# Shaping a minibinder against a DinB family protein

The target, a DinB family protein from Bacteroidota: MRSLFLLCLCCIASSSAAQDTAFIREVLQKWKNAEAYTLEVAEAMPSEQYGFQPMDEERTFSGQLVHMAQNMTWLAGEKLSGKKFEHPLNKKETLSPAEVLELLKVSFAYARDVVANLPPEQLSEKVDFFAGPMSKRQIILLMHDHLTHHRGQLIVYLRLNGIKPPRYRGW

The starting binder, a 68-residue minibinder: QDLEDLFRELARALGADSADALRAMRSFFDNNGNSEFRRFFRRKFREFLRDGGDPDSAIALLQALAFQ

Modelled complex:
Amino acid sequence: MRSLFLLCLCCIASSSAAQDTAFIREVLQKWKNAEAYTLEVAEAMPSEQYGFQPMDEERTFSGQLVHMAQNMTWLAGEKLSGKKFEHPLNKKETLSPAEVLELLKVSFAYARDVVANLPPEQLSEKVDFFAGPMSKRQIILLMHDHLTHHRGQLIVYLRLNGIKPPRYRGW
Amino acid sequence: QDLEDLFRELARALGADSADALRAMRSFFDNNGNSEFRRFFRRKFREFLRDGGDPDSAIALLQALAFQ
Repeated sequence: MRSLFLLCLCCIASSSAAQDTAFIREVLQKWKNAEAYTLEVAEAMPSEQYGFQPMDEERTFSGQLVHMAQNMTWLAGEKLSGKKFEHPLNKKETLSPAEVLELLKVSFAYARDVVANLPPEQLSEKVDFFAGPMSKRQIILLMHDHLTHHRGQLIVYLRLNGIKPPRYRGW
Repeated sequence: QDLEDLFRELARALGADSADALRAMRSFFDNNGNSEFRRFFRRKFREFLRDGGDPDSAIALLQALAFQ
């Protein structure tokens, strides 16, 4: 057997590993902006308006922020790391606006740390999901999609309250 | 009155082939233990029952709770 075949496999594997490492780096850079953007949106709403909802079918402003935090830690914890996120604020019956902001901050830090410590070779691993098996790469993309989805809703909440939203920083 | 009664109704509607979906939902509920989540859940669960409480409606409910 010639070593050329093994050399070709090593070159292919090295290129894939470099692309996976770059993906994680770029996700972390984007996630840092997503955190700052989300916190700016959250802080733009006066504390007394955190109970606002556009209609009965929608969550309150506070409820959307908590939902964004809890979805993010659920996906990062159970789907990426295999560990459950545990935090007292996540189990508290009612959170003040300051507690909602704190939960957001710890949830972003948790998700960032999980992604930063994810071995790049795991990105292609499949995890069970109720929409069918998904790769960990797909879970990370879903986390970004979901965060963006709800942040866009909250920008409308701000406008409905006569508040100018923060400038776009979804880079 | 709590999430256990609602879980029992979801499990009934989803049947045996839904164990992974119920496990994911249970885990999500364990991470979302506040009054606003329970209010949102009760509203969505009432809609699920009005829509007939069938397996497809139960999956749609799980998706709404996790991502809407």

The site combines target helices bearing Asn71, Trp74, His146 and His150 with loops around Arg59, Glu93 and Phe130. Binder helices 2, 3 and 4 face it. All structures and binding effects here are computed, not measured. Each variant changes the binder and is compared with the reference, the best design so far.

## Helix 4 and the target's aromatic cluster

With tryptophan in place of Asn31 and valine in place of Phe67, the binder is predicted to underperform the reference badly. The original phenylalanine nestles against the target's Asn71, Trp74, Phe129, Phe130, Leu142 and His146. Valine is probably too short to span them, though the variant has no reliable pose to check.

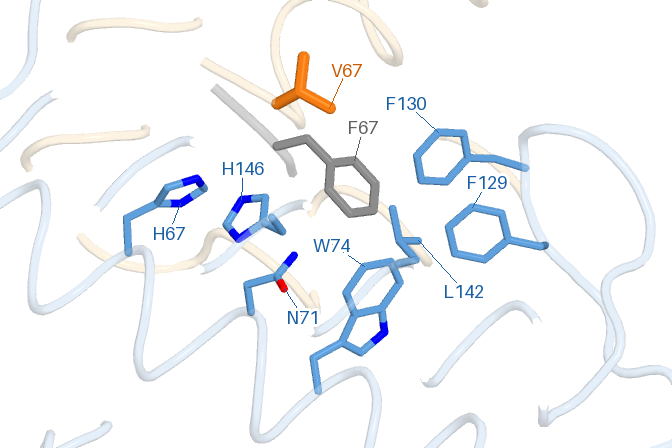
Valine in place of binder Phe67 near target Trp74, Phe129 and Phe130, with old side chains gray, new ones orange and target residues blue. In every panel, a dashed line is a polar contact in that particular model; the text counts only contacts that most of the models share.

Next come leucine in place of Phe28 and tryptophan in place of Phe67: predicted binding goes down. Phe28 normally rests on target Asn71 and Trp74. The pose is uncertain, but leucine may cover less surface, and tryptophan may be too bulky.

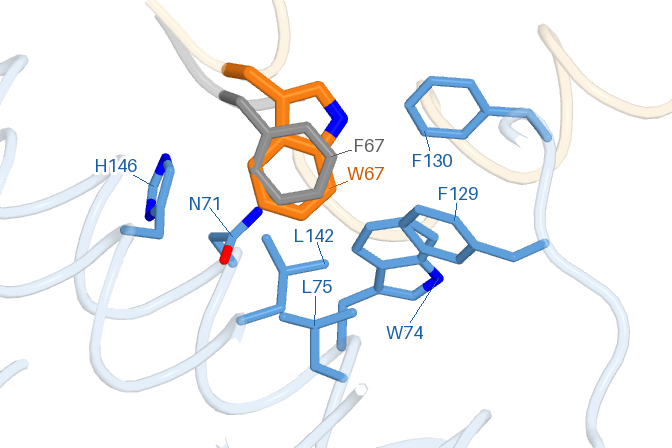
Tryptophan in place of binder Phe67, with target Trp74, Leu75 and Phe130.

A variant carrying aspartate in place of Phe67 and tyrosine in place of Gln68 shows greatly diminished binding in the model. Gln68 had offered a backbone hydrogen bond to target Arg59. No dependable pose emerges; burying aspartate's charge among greasy side chains would plausibly be costly.

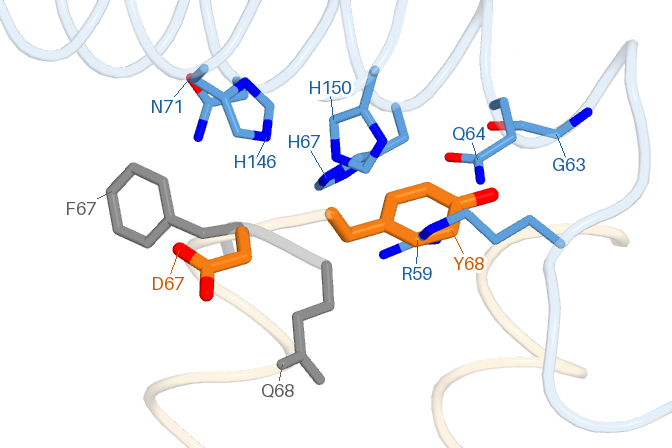
Aspartate and tyrosine in place of binder Phe67 and Gln68, overlaid on the earlier pose near target Arg59, His67 and His146.

With methionine in place of both Phe28 and Phe67, the binder is expected to trail the reference. Its placement is unresolved. Methionine is hydrophobic but flexible, and may substitute poorly for flat rings against target Trp74.

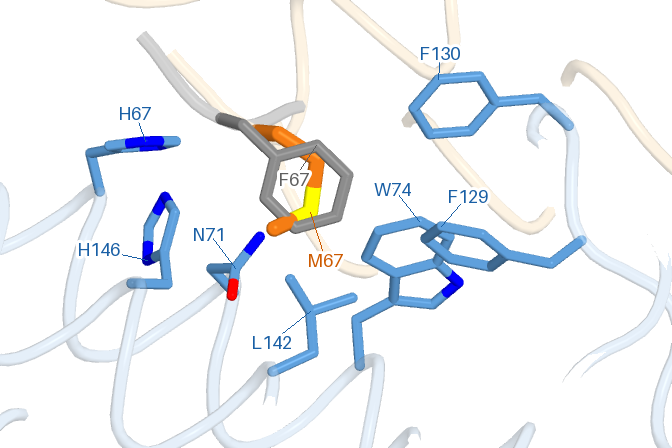
Methionine in place of binder Phe67, with target Trp74, Phe129 and Phe130.

For asparagine in place of Ala66 and glutamate in place of Phe67, computed binding drops steeply, leaving no trustworthy pose. Both original residues touch target Phe130, so polar replacements may shed water without finding good partners.

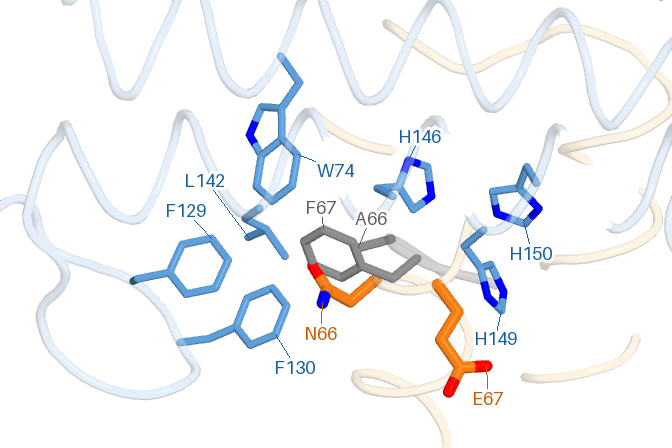
Asparagine and glutamate in place of binder Ala66 and Phe67, overlaid on the earlier pose near target Phe130 and His146.

## The central loop and the binder's tail

Threonine in place of Asn31 and arginine in place of Asn34 leave predicted binding diminished. Asn31 only grazes the target, while Asn34 leans on target Glu93. Arginine might seem a natural partner for that acid, but no convincing pose supports the pairing.

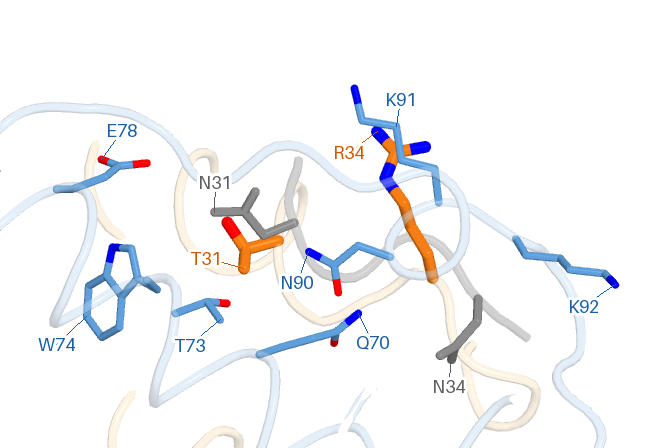
Threonine and arginine in place of binder Asn31 and Asn34, overlaid on the earlier pose near target Gln70, Asn90 and Lys92.

With isoleucine in place of Gly33 and phenylalanine in place of Gln68, the modelled binder falls behind the reference. Gly33 makes little contact, and Gln68 bonds through its backbone. With the new pose in doubt, contacts do not explain the loss.

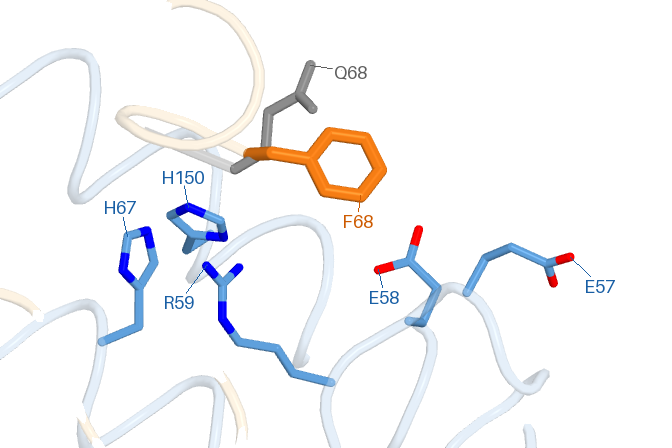
Phenylalanine in place of binder Gln68, with target Glu57, Arg59 and His67.

Consider aspartate in place of both Asn32 and Glu36: predicted binding declines. The originals hydrogen-bond to target Gln70 and Thr60, respectively. The variant cannot be placed securely, but losing a donor at 32 or reach at 36 could matter.

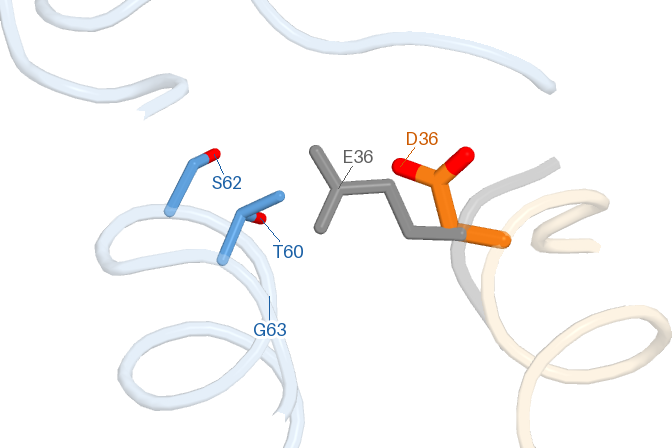
Aspartate in place of binder Glu36, with target Thr60, Ser62 and Gly63.

The variant with alanine in place of Asn34 and tryptophan in place of Gln68 has weaker computed binding and no settled pose. Alanine offers less surface to target Glu93, and tryptophan might crowd the tail's bond to target Arg59.

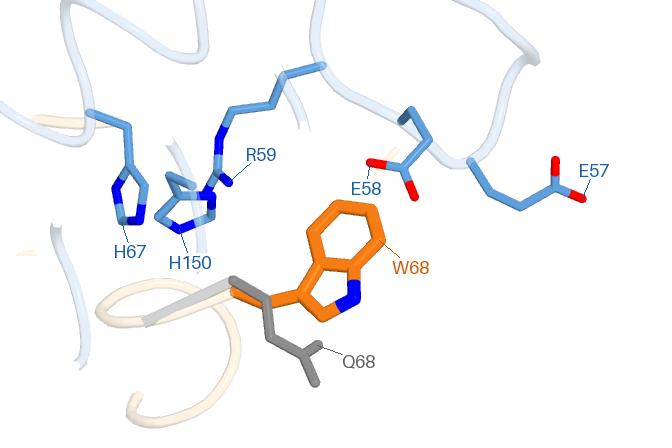
Tryptophan in place of binder Gln68, with target Glu58, Arg59 and His150.

With isoleucine in place of Leu65 and leucine in place of Phe67, the binder is predicted to underperform the reference. Leu65 bonds to target Arg59 through its backbone, which isoleucine shares. The missing ring is therefore the likelier cause, although the pose is unreliable.

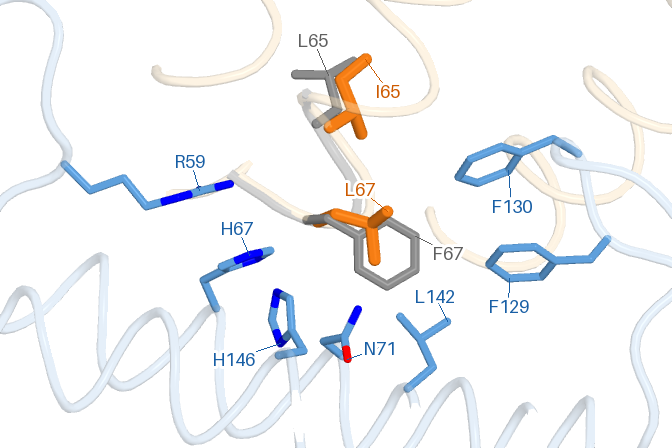
Isoleucine and leucine in place of binder Leu65 and Phe67, with target Arg59, Phe129 and Phe130.

Given leucine in place of Phe40 and glycine in place of Phe67, expected binding falls sharply, and no clear pose remains. Phe40 had lain against target Arg59. Glycine presumably leaves the aromatic cluster unfilled and loosens the helix end.

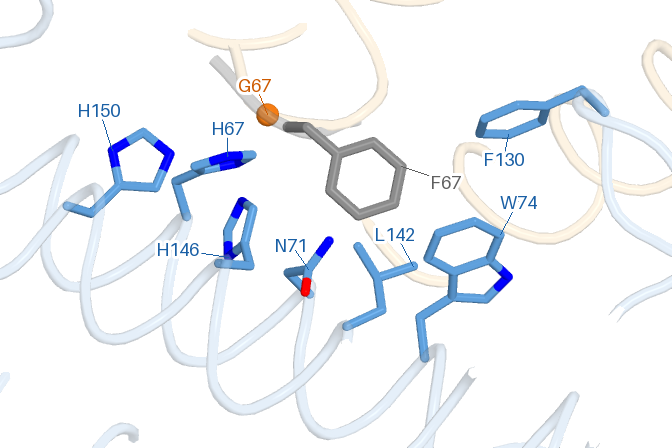
Glycine in place of binder Phe67, with target Trp74, Phe130 and His146.

## Around the target's Lys84 and Trp74

Glutamate in place of Asp30 and aspartate in place of Gly33 enhance predicted binding. Asp30 only brushes target Lys84, whereas the longer glutamate forms a salt bridge, a plausible source of the gain. Asp33 makes little contact. Binder Ser35 adds a hydrogen bond to target Glu93, while binder Glu36 loses one to target Gly63. This variant becomes the reference.

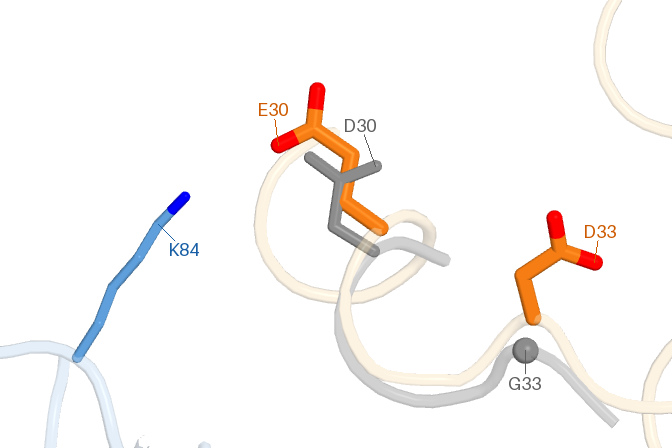
Glutamate and aspartate in place of binder Asp30 and Gly33, with target Lys84.

With valine in place of Leu65 and isoleucine in place of Ala66, the binder is predicted to outperform the reference. Valine keeps the backbone bond to target Arg59. Isoleucine presses on target Trp74 and Phe130 and adds a backbone bond to target His67. Its extra hydrophobic bulk probably helps, even as binder Phe67 loses touch with target Asn71 and Trp74. Both substitutions carry forward.

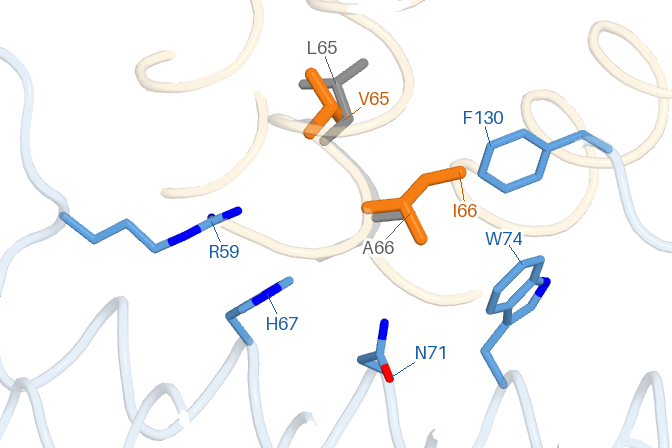
Valine and isoleucine in place of binder Leu65 and Ala66, with target Arg59, Trp74 and Phe130.

Now take asparagine in place of Asp20 and phenylalanine in place of Asn34: modelled binding goes down. Asn20 merely skims target Phe130. Phe34 spreads across target Val66, Lys92, Leu95 and their neighbors, but sacrifices a hydrogen bond to target Gln70. Binder Asn31 also loses hydrogen bonds. The added packing apparently does not compensate.

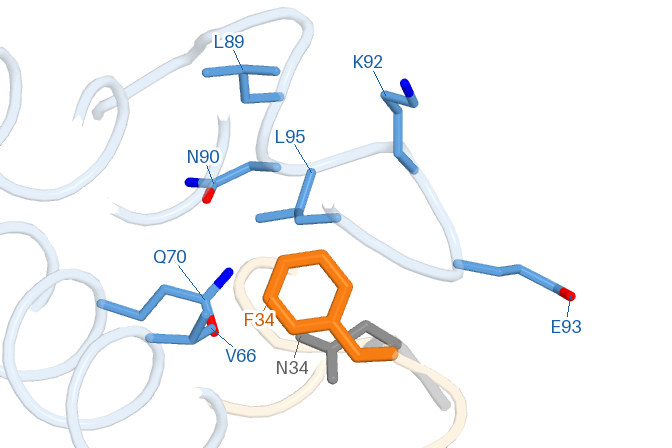
Phenylalanine in place of binder Asn34, with target Val66, Gln70 and Leu95.

A variant with arginine in place of Asn34 and tyrosine in place of Gln68 has much weaker predicted binding and no credible pose. It gives up the asparagine that bonds to target Gln70 and again puts a ring on the tail; either could be responsible.

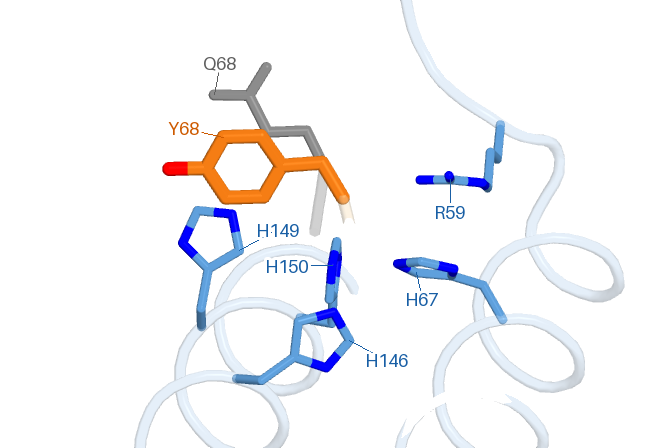
Tyrosine in place of binder Gln68, with target Arg59, His67 and His149.

## Helix 3 and its neighbors

With tyrosine in place of Phe40 and valine in place of Arg43, the binder is expected to beat the reference. Tyrosine keeps a ring on target Arg59 and also reaches target Glu58, perhaps suiting this polar edge better. Valine retains contact with target Glu57 but loses arginine's hydrogen bond to target Asp56. Although binder Asn31 sheds hydrogen bonds too, this becomes the reference.

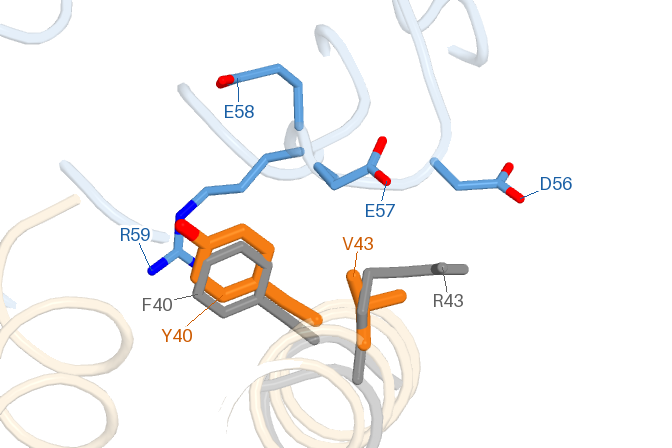
Tyrosine and valine in place of binder Phe40 and Arg43, with target Asp56, Glu57, Glu58 and Arg59.

For glutamine in place of Asn32 and asparagine in place of Val65, computed binding goes down. Both keep their contacts, with target Gln70 and Arg59 respectively. The cost may be indirect: binder Asn31 and Asn34 lose hydrogen bonds to target Asn90 and Gln70.

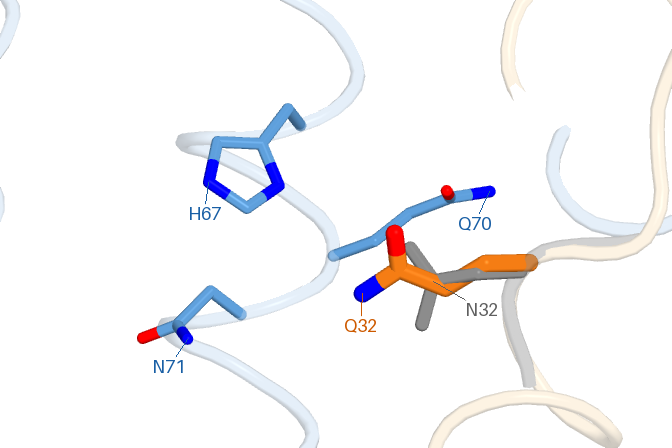
Glutamine in place of binder Asn32, with target His67, Gln70 and Asn71.

Alanine in place of Ser35 and valine in place of Leu62 enhance predicted binding. Alanine gives up serine's side-chain hydrogen bond but preserves the backbone pairing with target Glu93. Valine settles against target Phe130, where leucine had no consistent contact. That packing, or alanine's preference for helices, could explain the gain. Both substitutions stay.

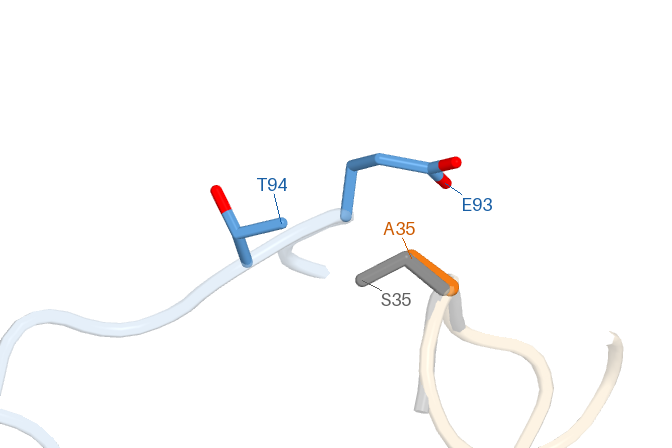
Alanine in place of binder Ser35, with target Glu93 and Thr94.

## What the target wants

The best design combines Glu30, Asp33, Ala35, Tyr40, Val43, Val62, Val65 and Ile66. It has a confidently modelled interface and is predicted to bind far better than the start.

Its sequence: QDLEDLFRELARALGADSADALRAMRSFFENNDNAEFRRYFRVKFREFLRDGGDPDSAIALVQAVIFQ

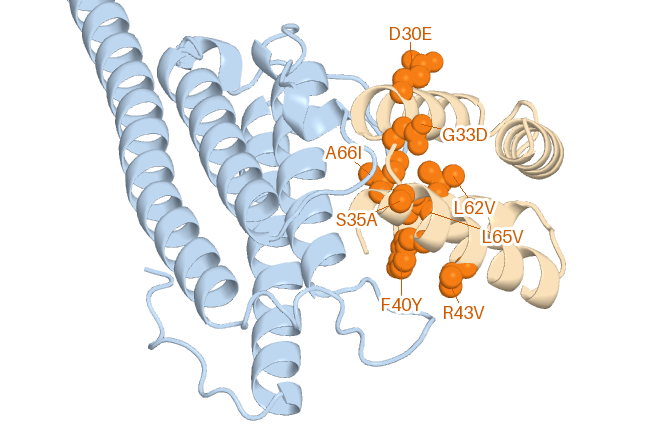
The final complex, with the target pale blue, the binder pale orange and side chains differing from the start as orange spheres.

Because substitutions come in pairs, individual credit remains an inference. The predictions favor phenylalanine at binder position 67, against target Phe129, Phe130, Leu142 and His146. Every variant replacing it fares worse, especially those with small or acidic residues there. Hydrophobic support comes from binder Phe28 and Ile66 on target Trp74, and Val62 on target Phe130.

At the polar edges, they favor the binder's Asn34 for target Gln70, Glu36 for target Thr60, and Tyr40 for target Glu58 and Arg59. Small side chains suffice at binder positions 35 and 65, which hydrogen-bond through their backbones. Binder Glu30 accompanies a gain, though its salt bridge is absent from the final model.

The predictions discourage aromatic residues at binder position 68, replacing binder Asn34, and trading polar contacts for bulk in the central loop.